# Side-chain recognition between a minibinder and a DUF4157 domain

The target was a DUF4157 domain-containing protein from Rhodocyclales.

Target sequence: MDTELIAWLLAFASSVSGLQAQAPEDLPPIVRLTPADLRQQVCPERPAECVGIAAYFDIPHYRILIDARLDLSQPAYHSYLLHEFVHVLQFRRYGPGLFARCEDTLRHEALAYRVQNAYLRRQGVLLRVGAALAAIARCKAEDDSEDGDHDQLTVEPQAPRRYGLN

Starting binder sequence: MERSLIIQGFKIKVPEDVFKIAVKLVELVENGKYEDYKKELEEAIKKADEKGMKQLKVIVQNIKENLI

Predicted structure:
């Protein structure tokens, strides 16, 4: 992993997000996993329910998990790492419960996607990630028990994983 | 009925038909069946466009962005 690239991406994340800067040496370890291992780590009970995960900030173990097949020499794939760097900065600001509430999750993911897409535009990459997902994701009203709507995505809060064993 | 998916920082509820498509796409990639994956992806996008299924379109697009 290129140390200069990491430092640049982290500084970019801080600048665009407005979150306080963090030294590159304080970043969580970056762990490359096979897609199957990545899903097993993120969704241990039902790995098949984890779809479309390229990177993940694993708060309980303070590490960034990435799909080992991502070619990090390409700007498009830098952007997935950059997305998780925003979550690291958010973790520093808000603590381990930053995804515990649905509305906080929507806000935090929207910021991470905004930073990611700003990087892609700066690099002249035509790829645009997560914007459509963030635009239709909604928190469910307390008394809404309807079946899923094809035009909206109802977001559920995610409890932090327990500390301790793997 | 609704099923849960975890997709790029969100845990979301989706209809059963959307869930089955999403899981199938991931299984094809994991098993190295990339030609079948491309075909299923194209059909899923076409279905989403023809039937106005915005959830399906967004989920399939996100899978494409993160697996290829």
């Amino acid at each position: 992993m290129d140390t200069e690239l990491i430092a640049w991406l982290l500084a970019f994340a801080s600048s665009v997000s407005g979150l306080q800067a963090q030294a590159p040496e304080d970043l969580p370890p970056i762990v490359r996993l096979t897609p199957a291992d990545l899903r097993q780590q993120v969704c241990p009970e039902r790995p098949a329910e984890c779809v479309g995960i390229a990177a993940y900030f694993d708060i309980p173990h303070y590490r960034i998990l990435i799909d080992a097949r991502l070619d990090l020499s390409q700007p498009a794939y830098h952007s997935y790492l950059l997305h998780e760097f925003v979550h690291v900065l958010q973790f520093r600001r808000y603590g381990p419960g930053l995804f515990a509430r649905c509305e906080d999750t929507l806000r935090h993911e929207a910021l991470a996607y905004r930073v990611q897409n700003a990087y892609l535009r700066r690099q002249g990459v035509l790829l645009r990630v997560g914007a459509a997902l963030a635009a239709i994701a909604r928190c469910k009203a307390e008394d809404d028990s309807e079946d899923g709507d094809h035009d909206q995505l109802t977001v559920e809060p995610q409890a932090p994983r327990r500390y301790g064993l793997n | 009925m609704e099923r849960s998916l975890i997709i790029q920082g969100f845990k979301i509820k989706v209809p059963e038909d959307v869930f089955k498509i999403a899981v199938k796409l991931v299984e094809l990639v994991e098993n190295g069946k990339y030609e079948d994956y491309k075909k299923e992806l194209e059909e899923a996008i076409k279905k989403a466009d023809e039937k106005g299924m915005k959830q399906l379109k967004v989920i399939v697009q996100n899978i494409k962005e993160n697996l290829i």

All structures and binding outcomes described here were computed, and none was measured.

## The binder's strands and third helix

The first design carried Q8D, in the loop between the binder's two strands, where Q8 had only grazed target residues including E109 and Y113. The swap was predicted to be tolerated. D8 packed against Y113 and hydrogen-bonded to it, but its charge lay near E109, which may have cancelled the benefit. The starting sequence remained the template, the best design so far and the basis for further swaps.

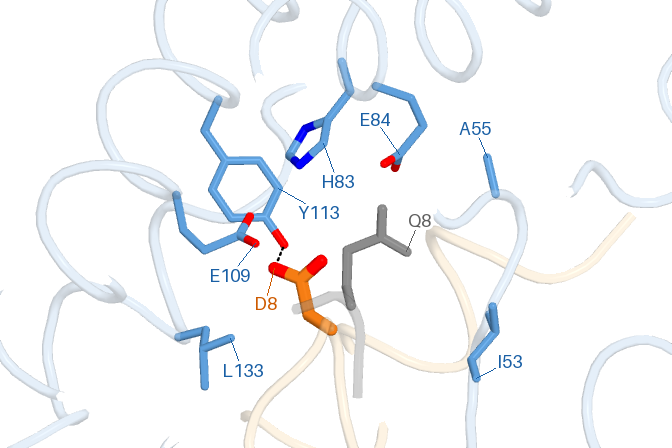
Q8D is shown with the old side chain in gray, the new one in orange, and target residues including E109 and Y113 in blue. Here and below, any dashes link polar atoms that lie close in one sampled model; the description keeps to bonds found in a majority of the models.

Q55S and V58M came together in the third helix. Q55 had hydrogen-bonded to the target backbone at D149 and Q152, while V58 had rested against A132, L133 and I136. The design was less likely to bind, by the model. It had no reliable bound structure, and neither swap could be blamed alone.

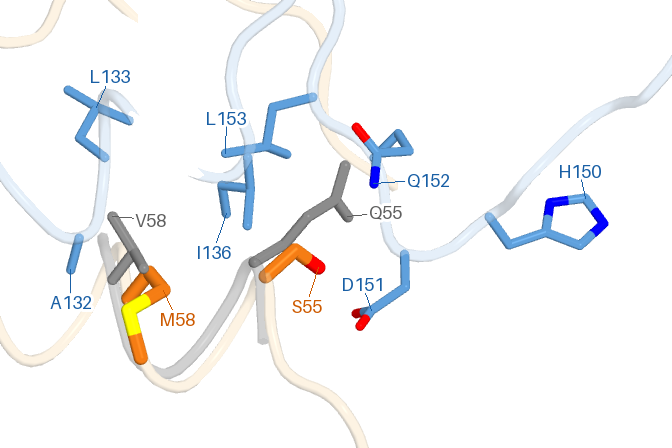
Q55S and V58M are shown with target A132, L133, I136 and H150 through L153.

F10I replaced a second-strand ring that touched target T105, L106, E109, L133 and V155. Predicted binding hardly changed, and the template stayed. Isoleucine kept only E109 and V155, suggesting that the ring's wider reach was dispensable.

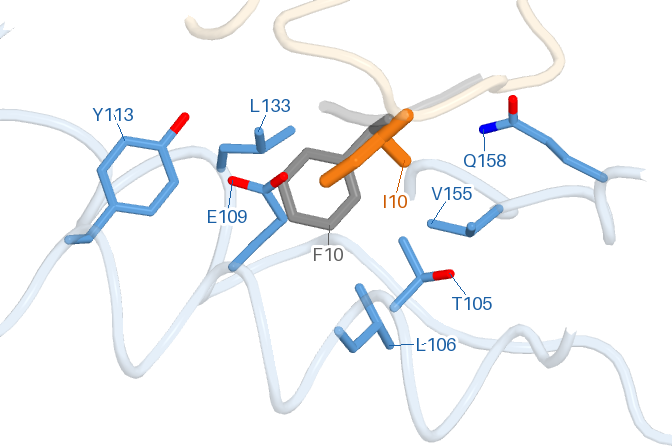
F10I is shown with target residues including L106, E109 and V155.

## The first helix and the target's V51 loop

The next design combined A22Y with V58A. In the first helix, A22 had scarcely reached target V51, while V58 lay against A132, L133 and I136. The pair was predicted to be advantageous and entered the template. Y22 packed against V51 and hydrogen-bonded to its backbone, and A58 retained only I136. Tyrosine plausibly anchored the target loop, although this design could not separate the two swaps.

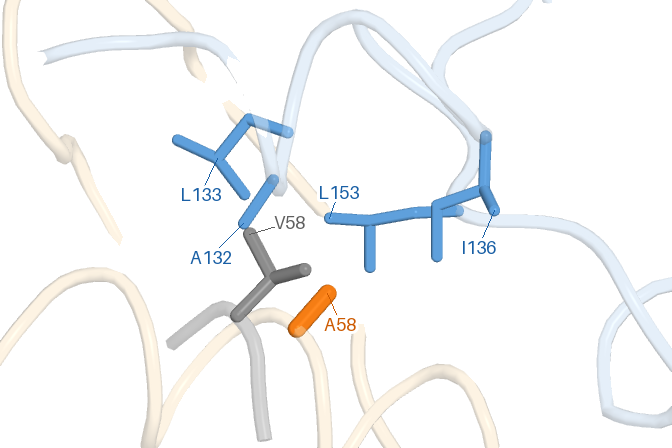
V58A is shown with target A132, L133, I136 and L153.

Y22M then replaced the tyrosine that held target V51. By the model, binding became far less likely, and no dependable placement emerged. Methionine lacks both the rigid ring and the hydroxyl, so one or both probably mattered.

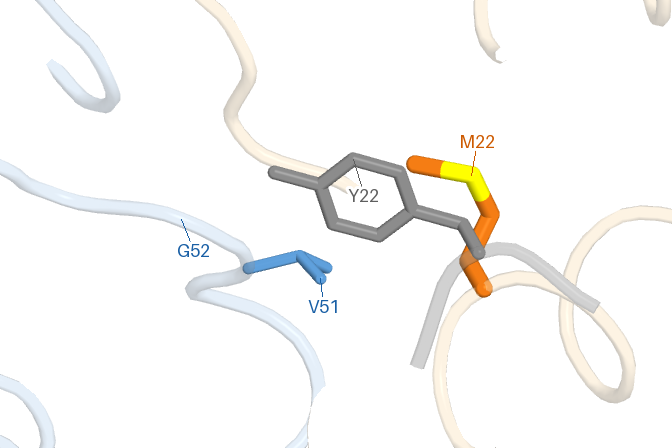
Y22M is shown with target V51 and G52.

K13I was paired with E30V. On the second strand, K13 had only brushed target T154 and E156, whereas E30, in the first helix, touched P35 and R69 and formed a salt bridge with R39. The design was inferior by the score, and its bound arrangement was uncertain. Losing an acid beside two target arginines was a plausible cause, but K13I may have contributed.

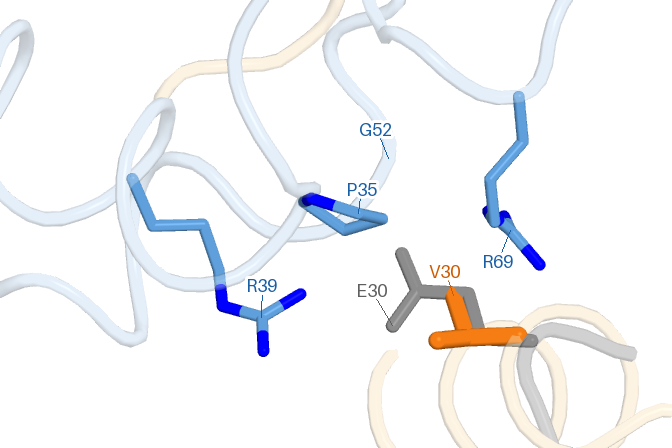
E30V is overlaid on the earlier design's pose, with target P35, R39, G52 and R69.

## The first strand and its neighbors

L5I altered a first-strand residue in slight contact with target A48 and E49. This design was predicted to bind more weakly. I5 still skimmed E49, and binder E30 lost its contact with target P35, but these small shifts did not clearly explain the result.

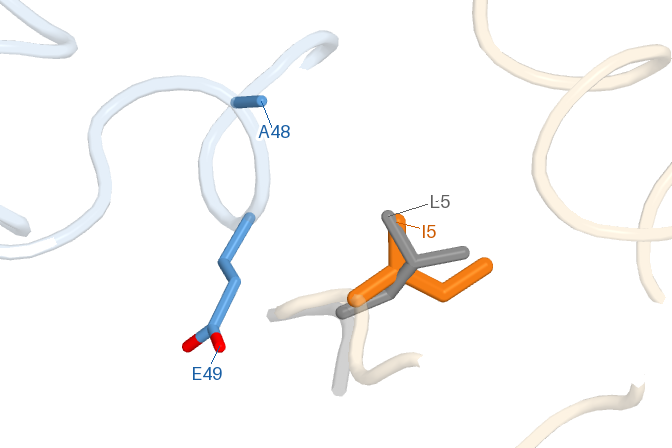
L5I is shown with target A48 and E49.

Next door, I6F replaced a residue that packed against target C43, C50 and I53 and shared a backbone hydrogen bond with E49. Predicted to bind more tightly, the design became the template. F6 kept the backbone bond and touched C50, I53 and Y56, so the larger ring probably filled this hydrophobic patch more fully.

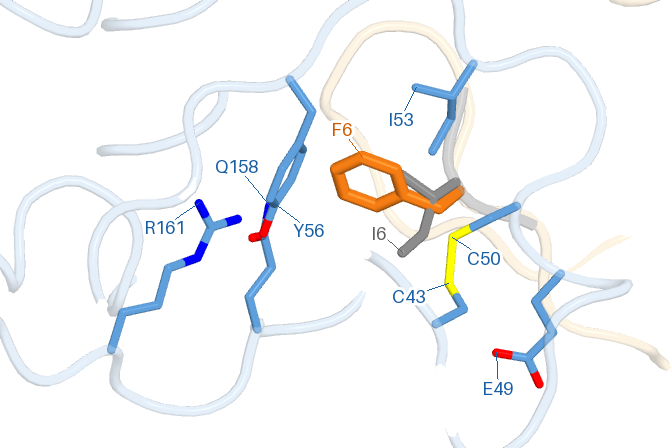
I6F is shown with target residues including C50, I53 and Y56.

Q8D was tried on this template, where Q8 hydrogen-bonded to target Y113 and packed against Y113 and L133. The design was about equal by the score and was not kept. Aspartate made the same contacts, which likely explained the tie.

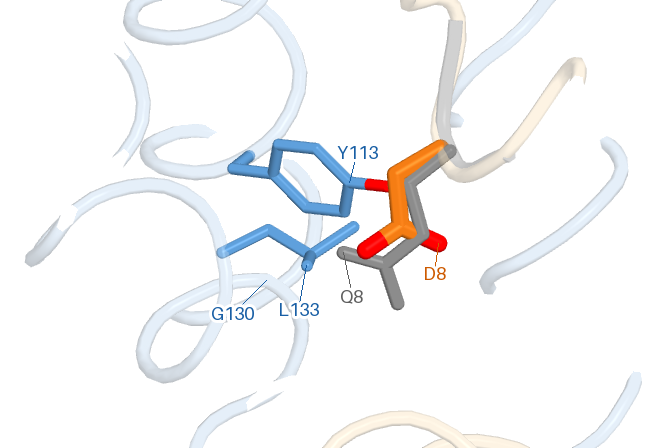
Q8D is shown with target Y113, G130 and L133.

V26L enlarged a first-helix residue lying against target V51 and G52. The swap was predicted to be severely damaging. L26 touched V51 but no longer G52. The longer side chain may have fitted poorly against the loop, though the contact change was modest for so large a penalty.

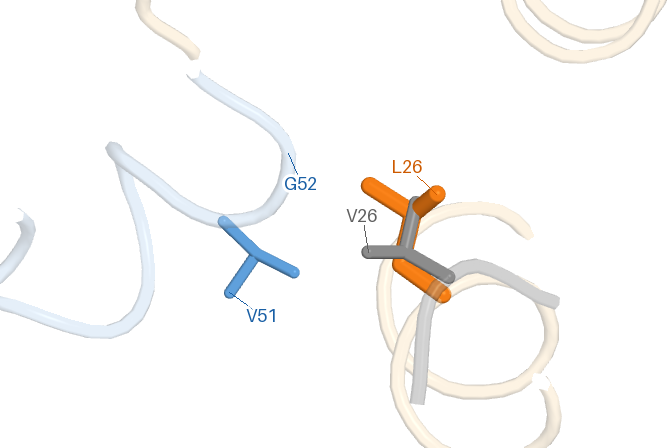
V26L is shown with target V51 and G52.

## Along the target's H150 to Q158 segment

Q55G removed a binder side chain that touched target H150, Q152 and L153 and hydrogen-bonded to the Q152 backbone. Weaker binding was predicted. Glycine made only glancing contact with I136 and L153. The lost bond and packing were likely causes, perhaps compounded by glycine's tendency to destabilize helices.

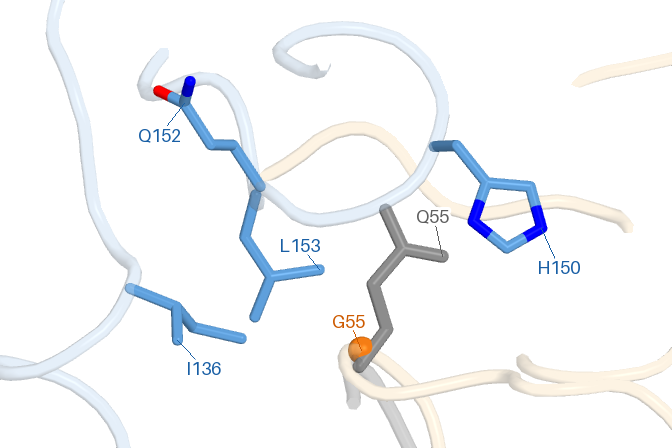
Q55G is shown with target I136, H150, Q152 and L153.

F10I returned, with F10 now touching target T105, L106, E109 and V155. This time the design was superior by the score and became the template. I10 packed against V155 alone, while binder F6 gained target V42. Since the same swap had earlier been neutral, its value apparently depended on the intervening changes, possibly by letting F6 settle differently.

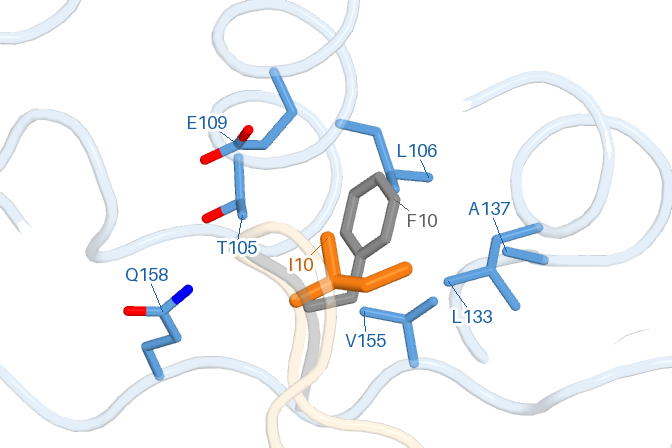
F10I is shown with target residues including T105, L106, E109 and V155.

Q55Y put a ring in place of the glutamine that contacted target H150, L153 and the Q152 backbone. The model rated this design less likely to bind. Y55 retained only L153, and binder Q61, N62 and E65 lost contacts with target A132 or L133. The bulk may have shifted the third helix as well as costing the hydrogen bond.

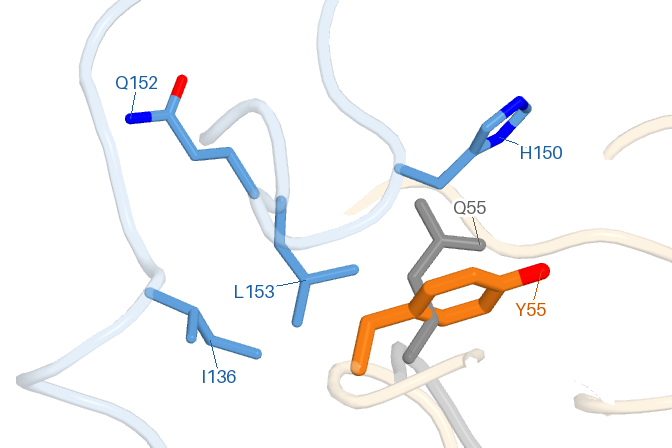
Q55Y is shown with target I136, H150, Q152 and L153.

On the second strand, K11F replaced a lysine that lay against target E156 and paired with its backbone. It was predicted to be damaging. F11 preserved the backbone bond and reached C43, C50 and Q158, but stopped packing against E156, while binder E65 and L67 lost contacts elsewhere. The new packing apparently did not repay these losses or the removal of a positive charge near an acid.

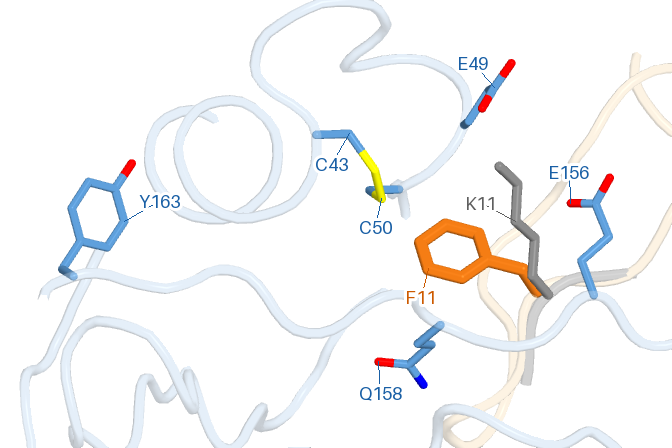
K11F is shown with target residues including C43, C50, E156 and Q158.

## The binder's loops and flanking helices

Q8D appeared again, with Q8 packed against target Y113 and L133 and bonded through its backbone to Y113. The swap was predicted to be tolerated but was not carried forward. D8 kept both neighbors and hydrogen-bonded to Y113, suggesting that either polar residue suited this loop.

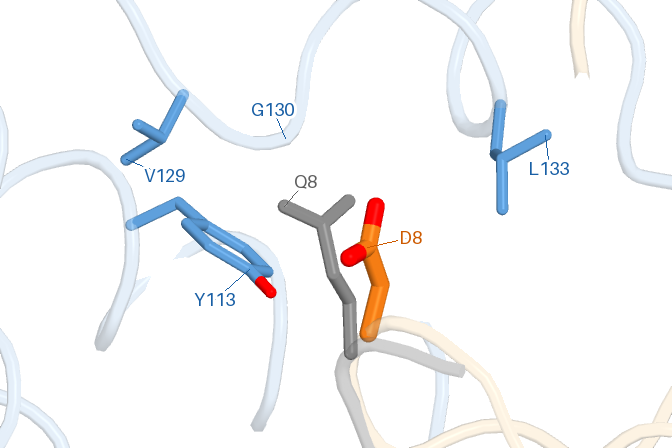
Q8D is shown with target Y113, V129, G130 and L133.

I68V shortened the binder's C-terminal side chain, which had been just within reach of target R69. The design was about as likely to bind, by the model, and the template stood. V68 had no persistent target contact, so there was probably little to lose.

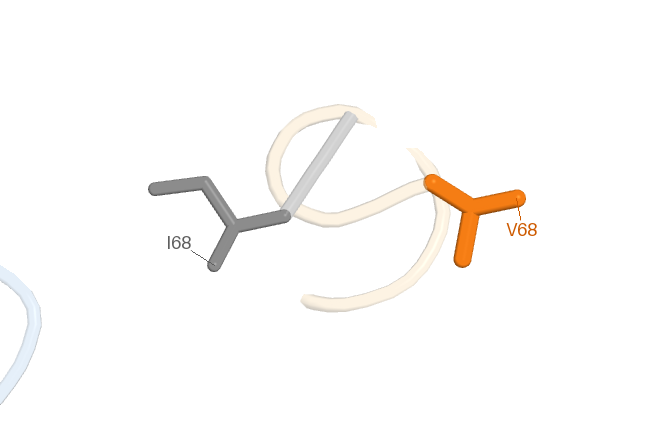
I68V is shown with the old binder laid onto the new pose and no target residue close enough to draw.

P15S accompanied Q55K. P15, on the second strand, had no regular target partner, while Q55 engaged H150, L153 and the Q152 backbone. The result was inferior by the score. S15 likewise found no partner, and K55 kept only L153. This resembled the other losses at position 55, although an effect of P15S could not be excluded.

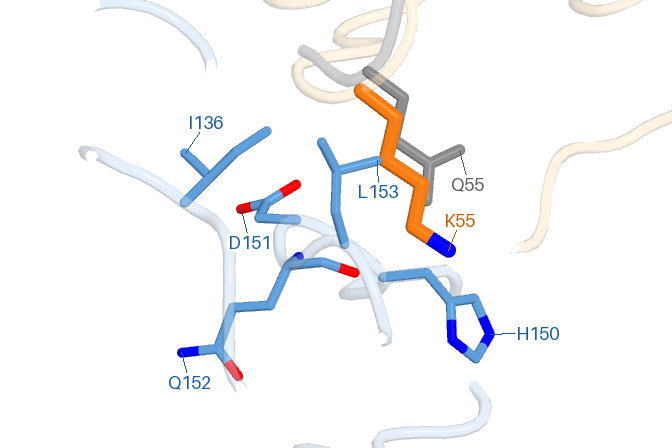
Q55K is shown with target I136 and H150 through L153.

V29R changed a first-helix residue that had only grazed target R69. The design was predicted to bind far more tightly and became the template. R29 itself made no lasting target contact, but its neighbor E30 gained packing and a salt bridge with R69, and binder Q8 reached target G130. The benefit may have been indirect, and the contacts did not fully explain its size.

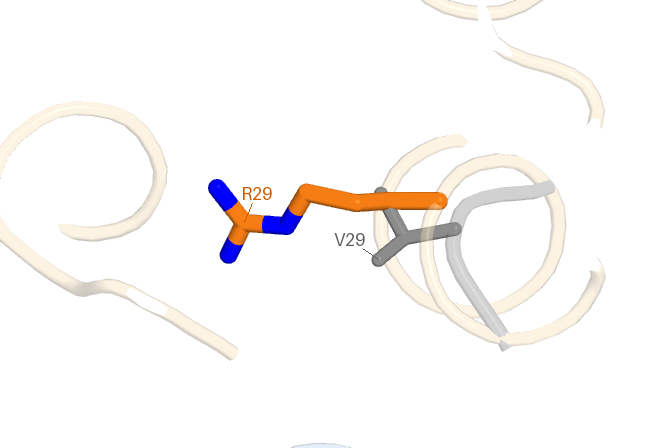
V29R is shown with no target residue close enough to draw.

## The assembled interface

The best design overall carried I6F, F10I, A22Y, V29R and V58A. It was far superior to the start by the score, and its interface was predicted with confidence.

Final binder sequence: MERSLFIQGIKIKVPEDVFKIYVKLVELRENGKYEDYKKELEEAIKKADEKGMKQLKAIVQNIKENLI

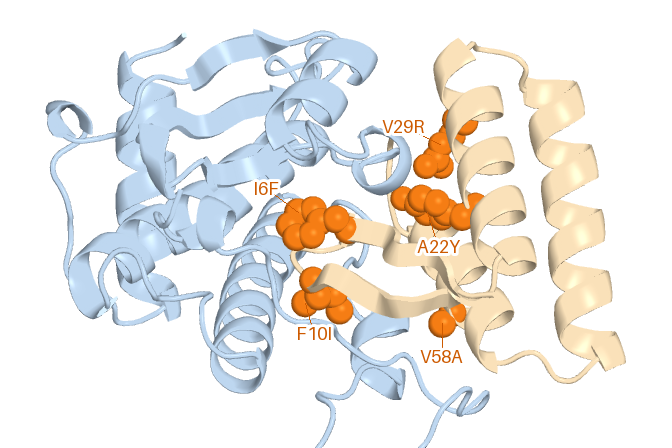
The whole complex is shown with the target in pale blue, the binder in pale orange, and side chains that differ from the start as orange spheres.

The predictions favored a binder that held the region around target V51 with two aromatic residues: F6 against V42, C50, I53 and Y56, and Y22 bonded to the V51 backbone, with a compact V26 alongside. Along the target's H150 to Q158 segment, they favored backbone pairing through the second strand, isoleucine at binder position 10 once the earlier swaps were present, lysine at 11, and glutamine at 55 to reach the Q152 backbone. Near target R39 and R69, the preferred arrangement was an acidic binder E30 with arginine beside it at 29. Alanine served at 58, though its own contribution was never isolated.

Binder position 8 accepted glutamine or aspartate, and 68 accepted isoleucine or valine. The predictions argued most strongly against methionine at 22 and leucine at 26, and also against isoleucine at 5, phenylalanine at 11, the K13I and E30V pair, and every design that replaced Q55.